The target is a catechol 2,3-dioxygenase-like lactoylglutathione lyase family enzyme from bacteria.

Target sequence: MITNTLQMTLLVEDQEEAKKFYTEKLGFDVVADQSFGAQWRYITVAPQQNNTTVIELVKAETPEQKALIGKQSGGQVLFMFHTDNIMEDYDVLHSRGVQFHSEPQSVPGGKGAGFKDLYGNDLDMFQPD

Starting minibinder sequence: NNNEPLTFRGVALAFGMLSREVTLAEDPAVLRRKLDELDEMVSIVNNSPFAEGNAEDFVAAVDDLGPEMRAEIEAKIAALEAQQ

Predicted complex (target, then binder):
């Protein structure tokens, strides 16, 4: 039986640059970061280290993969994150230079805020009521 | 498994999962089983073909990682047992 999403992929230009954005700007944890030789690196991040689902930062290599950087979801939200305090998280992330579409908005079921990662992928955070 | 070659990504995922399980474990008996799993994983990597073909550098990196992870697991076992 399929039970959980183990990991999801973010296509990146540079794994170290993406690691810095997700950890330093978004406050995520590094879950795994292991180099296998000089040319291959397995690196995963998550909002918290104990999350069951992680995001792997995968260096784009083919022309098709490179064309998807910043555009993986075709203009839809790529990842949606839960937050327990959207107003504080907005203030902190915005002060760190994270680009938000707007201030947090009230919606049915809670509050949401859309923002962009370093490549312009659309990300969301949501605080349920 | 016996039907497919390994991949760099598949091996890296397996070691990443092991590392995470070690981080979360609070029972020395579970951690001792992880030592056995670690040894088996390193052996499999050293004795299996890779789909990428030229895996020498990758396998060498796994051979370096194995002792590092073993030391981490053993240190955690010692710390947990000292709390008992």
């Amino acid at each position: 039986m399929i039970t959980n999403t183990l990991q999801m992929t973010l296509l990146v230009e540079d794994q170290e640059e993406a690691k810095k954005f997700y950890t330093e700007k978004l406050g995520f944890d590094v879950v795994a970061d292991q180099s296998f030789g000089a040319q291959w690196r397995y690196i995963t991040v998550a909002p918290q280290q104990n999350n069951t689902t992680v995001i792997e930062l995968v260096k784009a290599e083919t022309p098709e993969q490179k064309a998807l950087i910043g555009k993986q979801s075709g203009g839809q939200v790529l990842f949606m994150f839960h937050t327990d305090n959207i107003m504080e998280d907005y203030d902190v992330l915005h002060s760190r230079g994270v680009q938000f579409h707007s201030e947090p908005q009230s919606v049915p079921g809670g509050k949401g805020a859309g923002f962009k990662d370093l490549y312009g992928n659309d990300l969301d955070m949501f605080q349920p009521d | 498994n016996n039907n497919e070659p390994l991949t760099f990504r598949g091996v890296a995922l397996a070691f990443g999962m092991l590392s995470r399980e070690v981080t979360l474990a609070e029972d020395p008996a579970v951690l001792r089983r992880k030592l056995d799993e670690l040894d088996e994983m390193v052996s499999i990597v050293n004795n299996s073909p890779f789909a990428e073909g030229n895996a020498e550098d990758f396998v060498a990196a796994v051979d370096d990682l194995g002792p590092e992870m073993r030391a981490e697991i053993e240190a955690k076992i010692a710390a947990l047992e000292a709390q008992q």

All structures and outcomes here are computed predictions, and none has been checked by experiment.

Problem 1. Does A61G, in the binder's third helix, improve predicted binding to the target?

Solution. Yes, greatly, and this variant becomes the current lead. Ala61 rests against the target's Phe36, whereas Gly61 only grazes Ser35, Phe36 and Gly37. Elsewhere, binder Asp57 now meets target Gly37 and hydrogen-bonds to the backbone of Ala38, while the backbone of binder Gly16 bonds to target Gln34. Removing the methyl group probably lets the helix settle closer to the target loop.

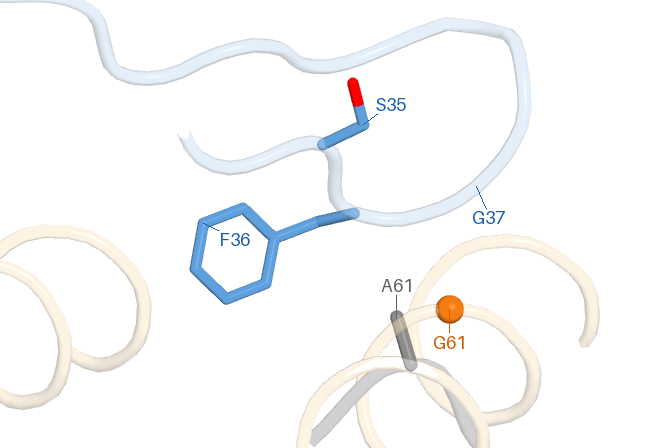
A61G beside target Ser35, Phe36 and Gly37, with the old side chain in gray, the new one in orange and target residues in blue. These views use one predicted model apiece and draw its polar contacts as dashes; some don't hold up in repeat predictions, and the text doesn't count them.

Problem 2. Is it true that L13V in the first helix and M69I in the third would together leave binding unaffected?

Solution. No, binding is predicted to rise, and both substitutions join the current lead. Val13 lies against target Tyr42 as leucine does, and Ile69, like methionine, only brushes target Gln34. A hydrogen bond appears between binder Ser19 and that glutamine. The fit may have shifted subtly, but neither substitution can be credited alone.

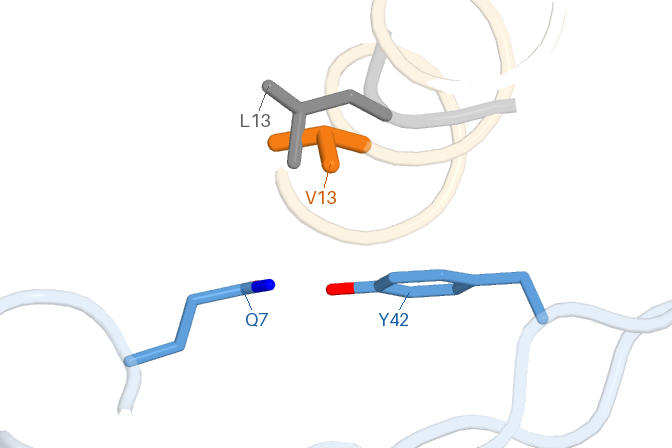
L13V with target Gln7 and Tyr42.

Problem 3. If the variant with L24S and G61M were made, would it lose grip on the target?

Solution. Yes, its predicted grip would loosen sharply. In the current lead, Leu24 of the first helix contacts target Asn50, and Gly61 skims target Ser35 to Gly37. The variant cannot be placed reliably, so its contacts are unknown. Methionine plausibly crowds the target where glycine fits, though losing the leucine may also matter.

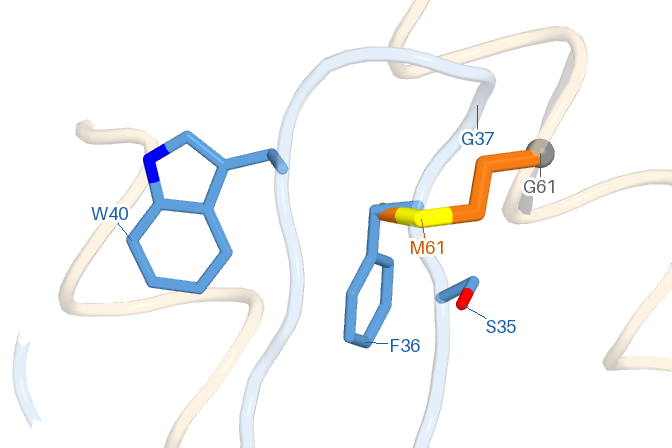
G61M overlaid on the earlier design's pose, with target Ser35, Phe36, Gly37 and Trp40.

Problem 4. Does R20P, in the first helix, improve binding to the target?

Solution. No, it makes predicted binding far worse. Arg20 lies against target Val31 and Thr52 and hydrogen-bonds to the backbones of Asn51 and Thr52. With proline, no dependable bound arrangement emerges. Proline lacks the backbone hydrogen that a helix relies on, so a distorted helix is a likely cause.

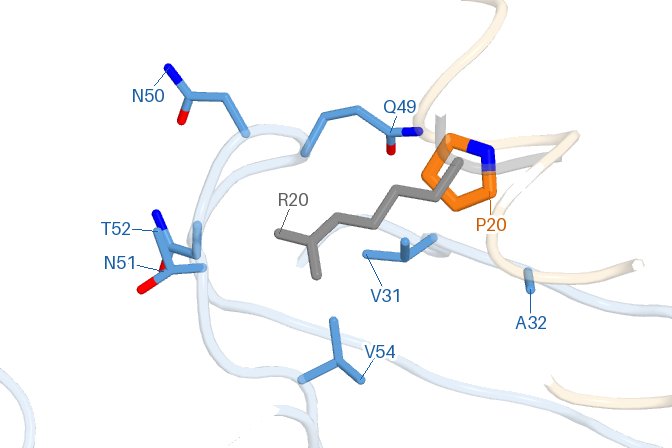
R20P superimposed on the earlier design's pose, near target Val31 and Gln49 to Thr52.

Problem 5. Is it true that T23S, in the first helix, would leave binding unaffected?

Solution. Yes, predicted binding is essentially unaffected, and the current lead keeps threonine. Thr23 makes only glancing contact with target Gln49, and Ser23 has no lasting partner on the target. The missing methyl group seems to contribute little in this design.

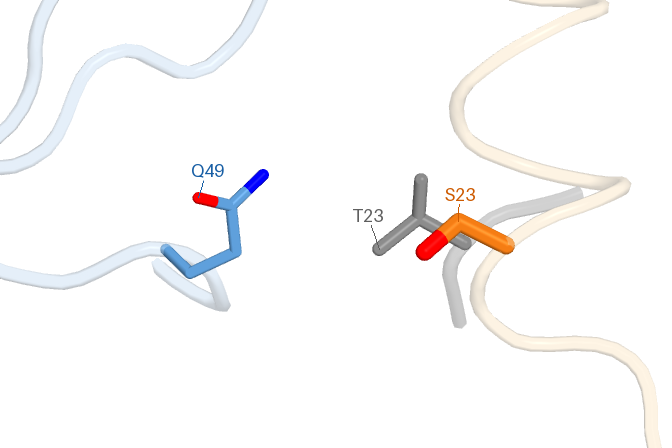
T23S next to target Gln49.

Problem 6. If the R20S variant were made, would it lose grip on the target?

Solution. No, its modelled grip stays about the same, so Arg20 remains. Serine gives up arginine's hydrogen bonds to the target backbone at Asn51 and Thr52, and only just reaches Val31 and Gln49. Arginine's contacts apparently bring little net benefit, perhaps because immobilizing a long, charged side chain has its own cost.

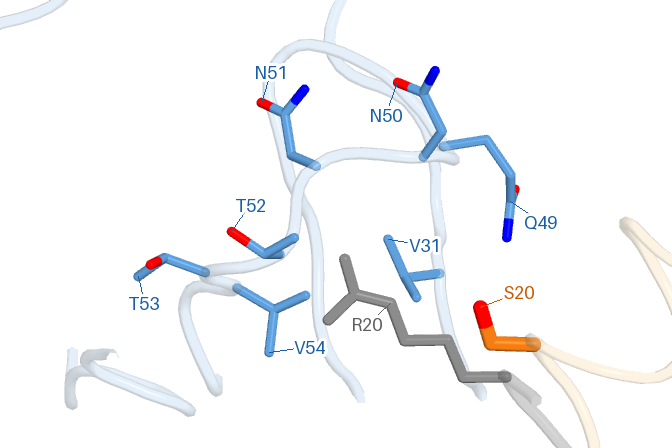
R20S among target Val31 and Gln49 to Val54.

Problem 7. Does D57Q, in the third helix, improve binding to the target?

Solution. No, it makes computed binding worse. Asp57 nestles against target Gly37 and hydrogen-bonds to the backbone of Ala38. Gln57 loses that bond and only brushes target Phe36, Gly37 and Gln39. A short carboxylate is a good acceptor for a backbone amide, and the longer glutamine probably cannot reproduce the geometry.

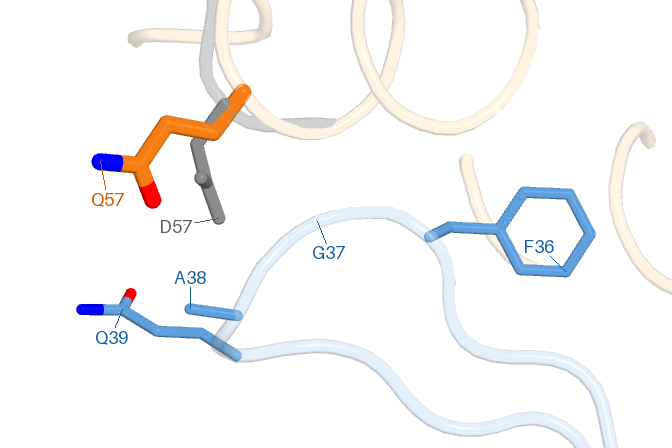
D57Q with target Phe36, Gly37, Ala38 and Gln39.

Problem 8. Is it true that R9V, in the first helix, would leave binding unaffected?

Solution. No, binding is expected to drop. Arg9 lies along target Trp40 and Val58 and forms a salt bridge with Glu56. Valine retains only the tryptophan contact. This site appears to reward both the reach and the positive charge of arginine.

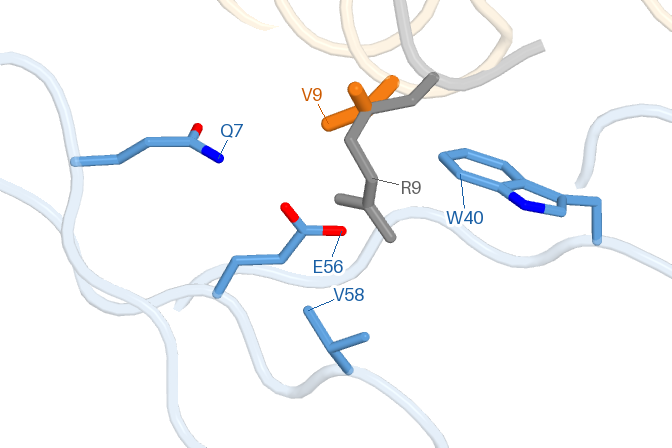
R9V with target Gln7, Trp40, Glu56 and Val58.

Problem 9. If the L65Q variant were made, would it lose grip on the target?

Solution. Yes, its predicted grip would loosen. Leu65, in the third helix, leans on target Gln34 and Phe36. Glutamine keeps the first contact and adds a hydrogen bond to the backbone of target Ser35, but no longer sits against Phe36. The new bond seemingly fails to repay the lost nonpolar contact.

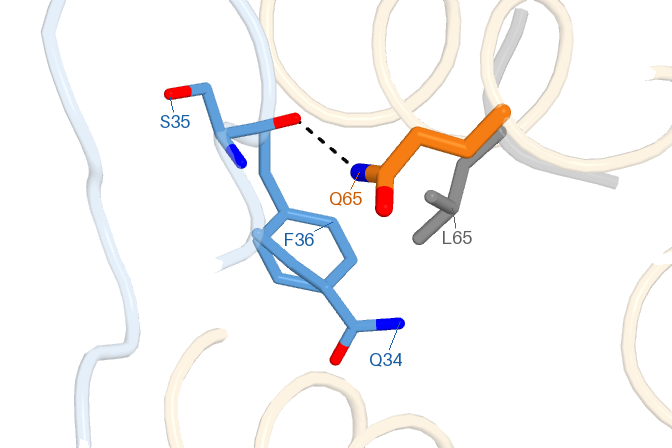
L65Q beside target Gln34, Ser35 and Phe36.

Problem 10. Does F58M, in the third helix, improve binding to the target?

Solution. No, it makes predicted binding much worse. Both side chains contact target Phe36 and Trp40, yet with methionine the neighboring binder Asp57 loses its contact with target Gly37 and its bond to Ala38. A rigid ring may fit the two aromatic partners better and so hold this stretch of helix in place.

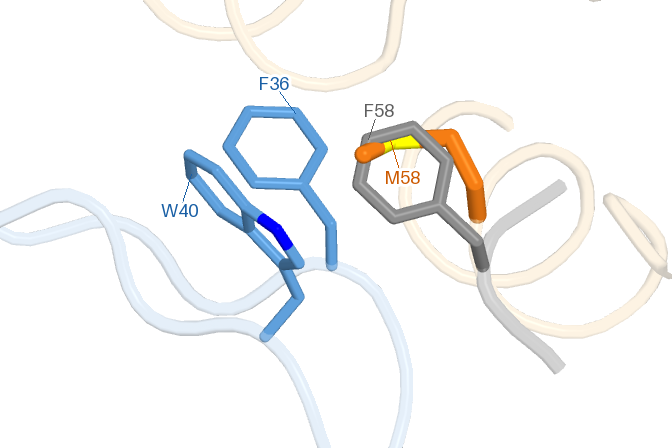
F58M with target Phe36 and Trp40.

Problem 11. Is it true that R9I combined with D57T would leave binding unaffected?

Solution. No, modelled binding would drop steeply. Ile9 contacts target Trp40 and Tyr42, but the Glu56 salt bridge and the Val58 contact are gone. Thr57 only grazes target Gly37 and makes no bond to Ala38. Both positions lose a polar anchor and probably share the blame, although this round cannot apportion it.

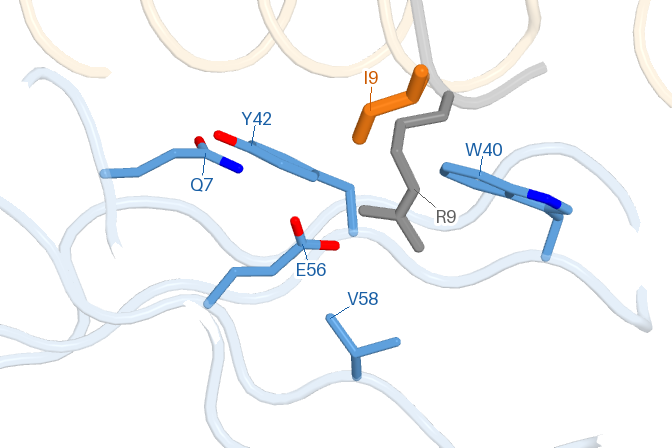
R9I with target Trp40, Tyr42, Glu56 and Val58.

Problem 12. If the R20Q variant were made, would it lose grip on the target?

Solution. No, its predicted grip would tighten, and R20Q joins the current lead. Glutamine preserves the contact with target Val31 and the backbone hydrogen bond at Asn51, and exchanges the Thr52 interactions for a bond to the backbone of Gln49. The gain comes even though binder Ser19 loses its bond to target Gln34. A neutral amide of medium length may suit this loop at less cost than arginine.

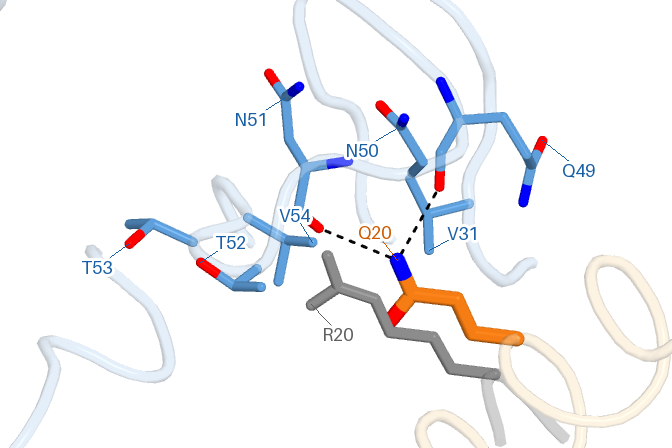
R20Q near target Val31, Gln49, Asn51 and Thr52.

Problem 13. Does F8A together with R9E, both in the first helix, improve binding to the target?

Solution. No, the pair makes computed binding far worse. Ala8 still touches target Trp40, though it has much less surface to offer than phenylalanine. Glu9 loses arginine's contact with that tryptophan and replaces the salt bridge with a negative charge close to target Glu56. Repulsion is a likely contributor, but its effect is not separated from that of the lost ring.

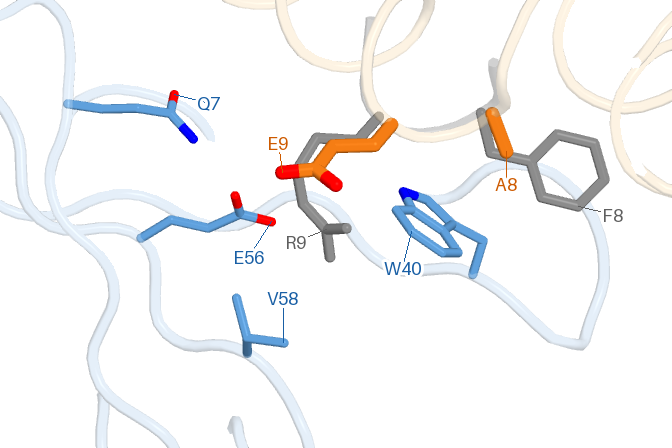
R9E and F8A with target Gln7, Trp40, Glu56 and Val58.

Problem 14. Is it true that G61L would leave binding unaffected?

Solution. No, binding is predicted to fall a long way. Gly61 lightly touches target Ser35, Phe36 and Gly37, and the leucine variant finds no trustworthy position on the target. Since this substitution stands alone, and even alanine fares much worse than glycine, there seems to be almost no room here for a side chain.

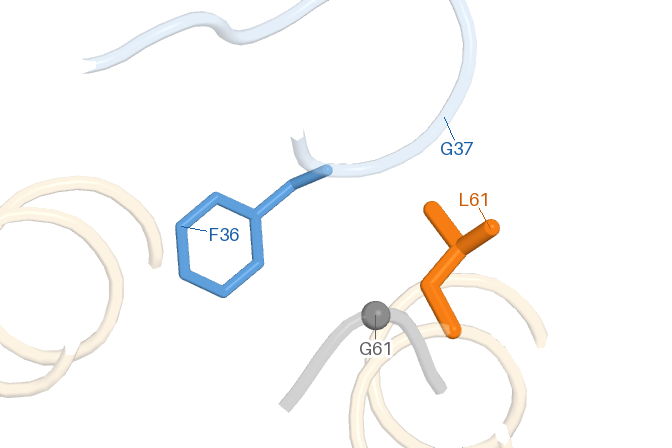
G61L overlaid on the earlier design's pose, with target Phe36 and Gly37.

Problem 15. If the variant with D57L and L65V were made, would it lose grip on the target?

Solution. Yes, its modelled grip would loosen greatly. Leu57 cannot make aspartate's hydrogen bond to target Ala38 and only skims Phe36 and Gly37. Val65 retains leucine's partners, target Gln34 and Phe36. Binder Gly16 gains a backbone bond to target Gln34, while binder Gln20 loses its bond to target Gln49. The result with D57Q suggests that losing aspartate matters, but the shorter valine may hurt too.

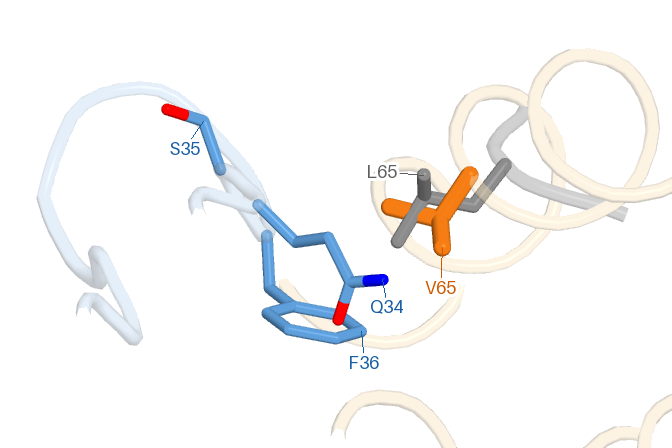
L65V beside target Gln34, Ser35 and Phe36.

Problem 16. Does A12Y in the first helix, together with F58V, improve binding to the target?

Solution. No, predicted binding becomes far worse. In the current lead, Ala12 tucks against target Phe36, Trp40 and Tyr42, and Phe58 shares the first two of those partners. The variant's placement is too uncertain to read contacts from. Tyrosine may overfill a small space while valine leaves a gap, and either could be responsible.

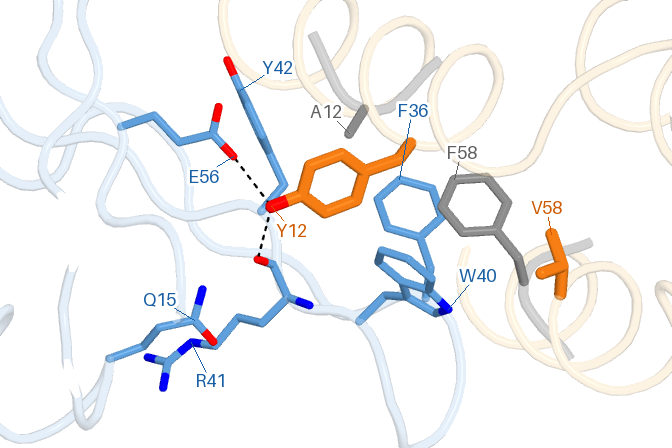
A12Y and F58V superimposed on the earlier design's pose, near target Phe36, Trp40 and Tyr42.

Problem 17. Is it true that Q20I would leave binding unaffected?

Solution. No, binding is expected to drop, so Gln20 stays. Isoleucine still meets target Val31 but cannot form glutamine's bonds to the backbones of Gln49 and Asn51. Binder Thr23 and Leu24 also lose their contacts with target Gln49 and Asn50, respectively. A branched, nonpolar side chain probably fits this polar loop less well than the amide does.

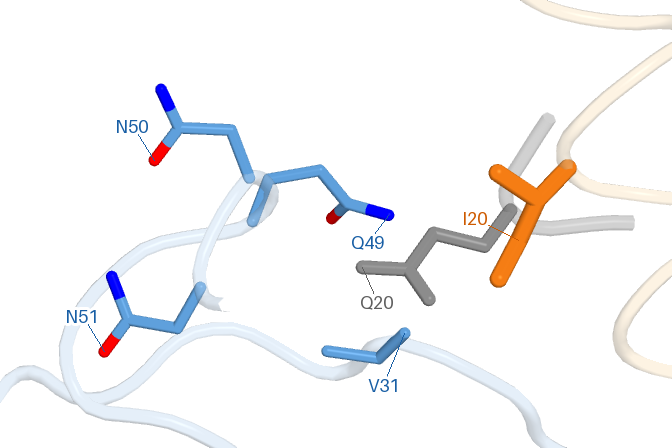
Q20I with target Val31, Gln49, Asn50 and Asn51.

The best design overall carries L13V, R20Q, A61G and M69I. It is predicted to bind far better than the starting design, and its interface is modelled with confidence.

Final sequence: NNNEPLTFRGVAVAFGMLSQEVTLAEDPAVLRRKLDELDEMVSIVNNSPFAEGNAEDFVAGVDDLGPEIRAEIEAKIAALEAQQ

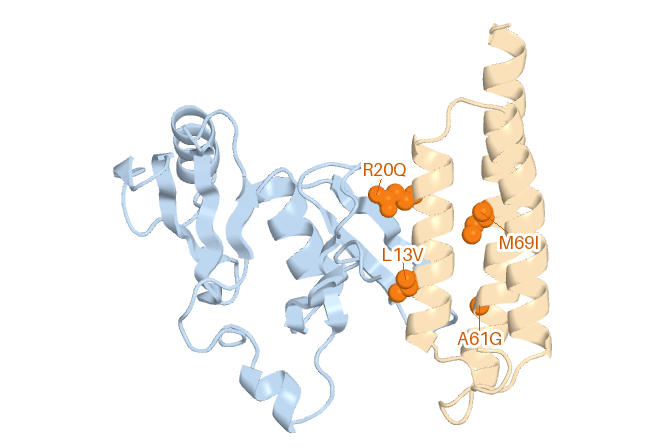
The whole final complex, with the target in pale blue, the binder in pale orange and the side chains that differ from the start as orange spheres.

The predictions favor a binder that covers the target's aromatic Phe36, Trp40 and Tyr42 with closely fitting nonpolar side chains. The binder's first helix supplies Phe8, Ala12, Val13 and Phe15, and its third supplies Phe58, Val62 and Leu65. Single substitutions support an aromatic ring at 58, leucine over glutamine at 65 and, very strongly, glycine at 61, where the helix passes the target loop.

Around that patch, the predictions favor well-matched polar groups: Arg9 for a salt bridge with target Glu56, Asp57 for the target backbone at Ala38, and Gln20 for the target backbone at Gln49 and Asn51. Serine can replace the binder's Thr23 or its original Arg20 with little predicted change.

They disfavor bulk at binder position 61, proline or isoleucine at 20, and giving up the positive charge at 9 or the aspartate at 57. Shrinking Phe8 or Leu24 and enlarging Ala12 also look risky, although those substitutions appear only in pairs.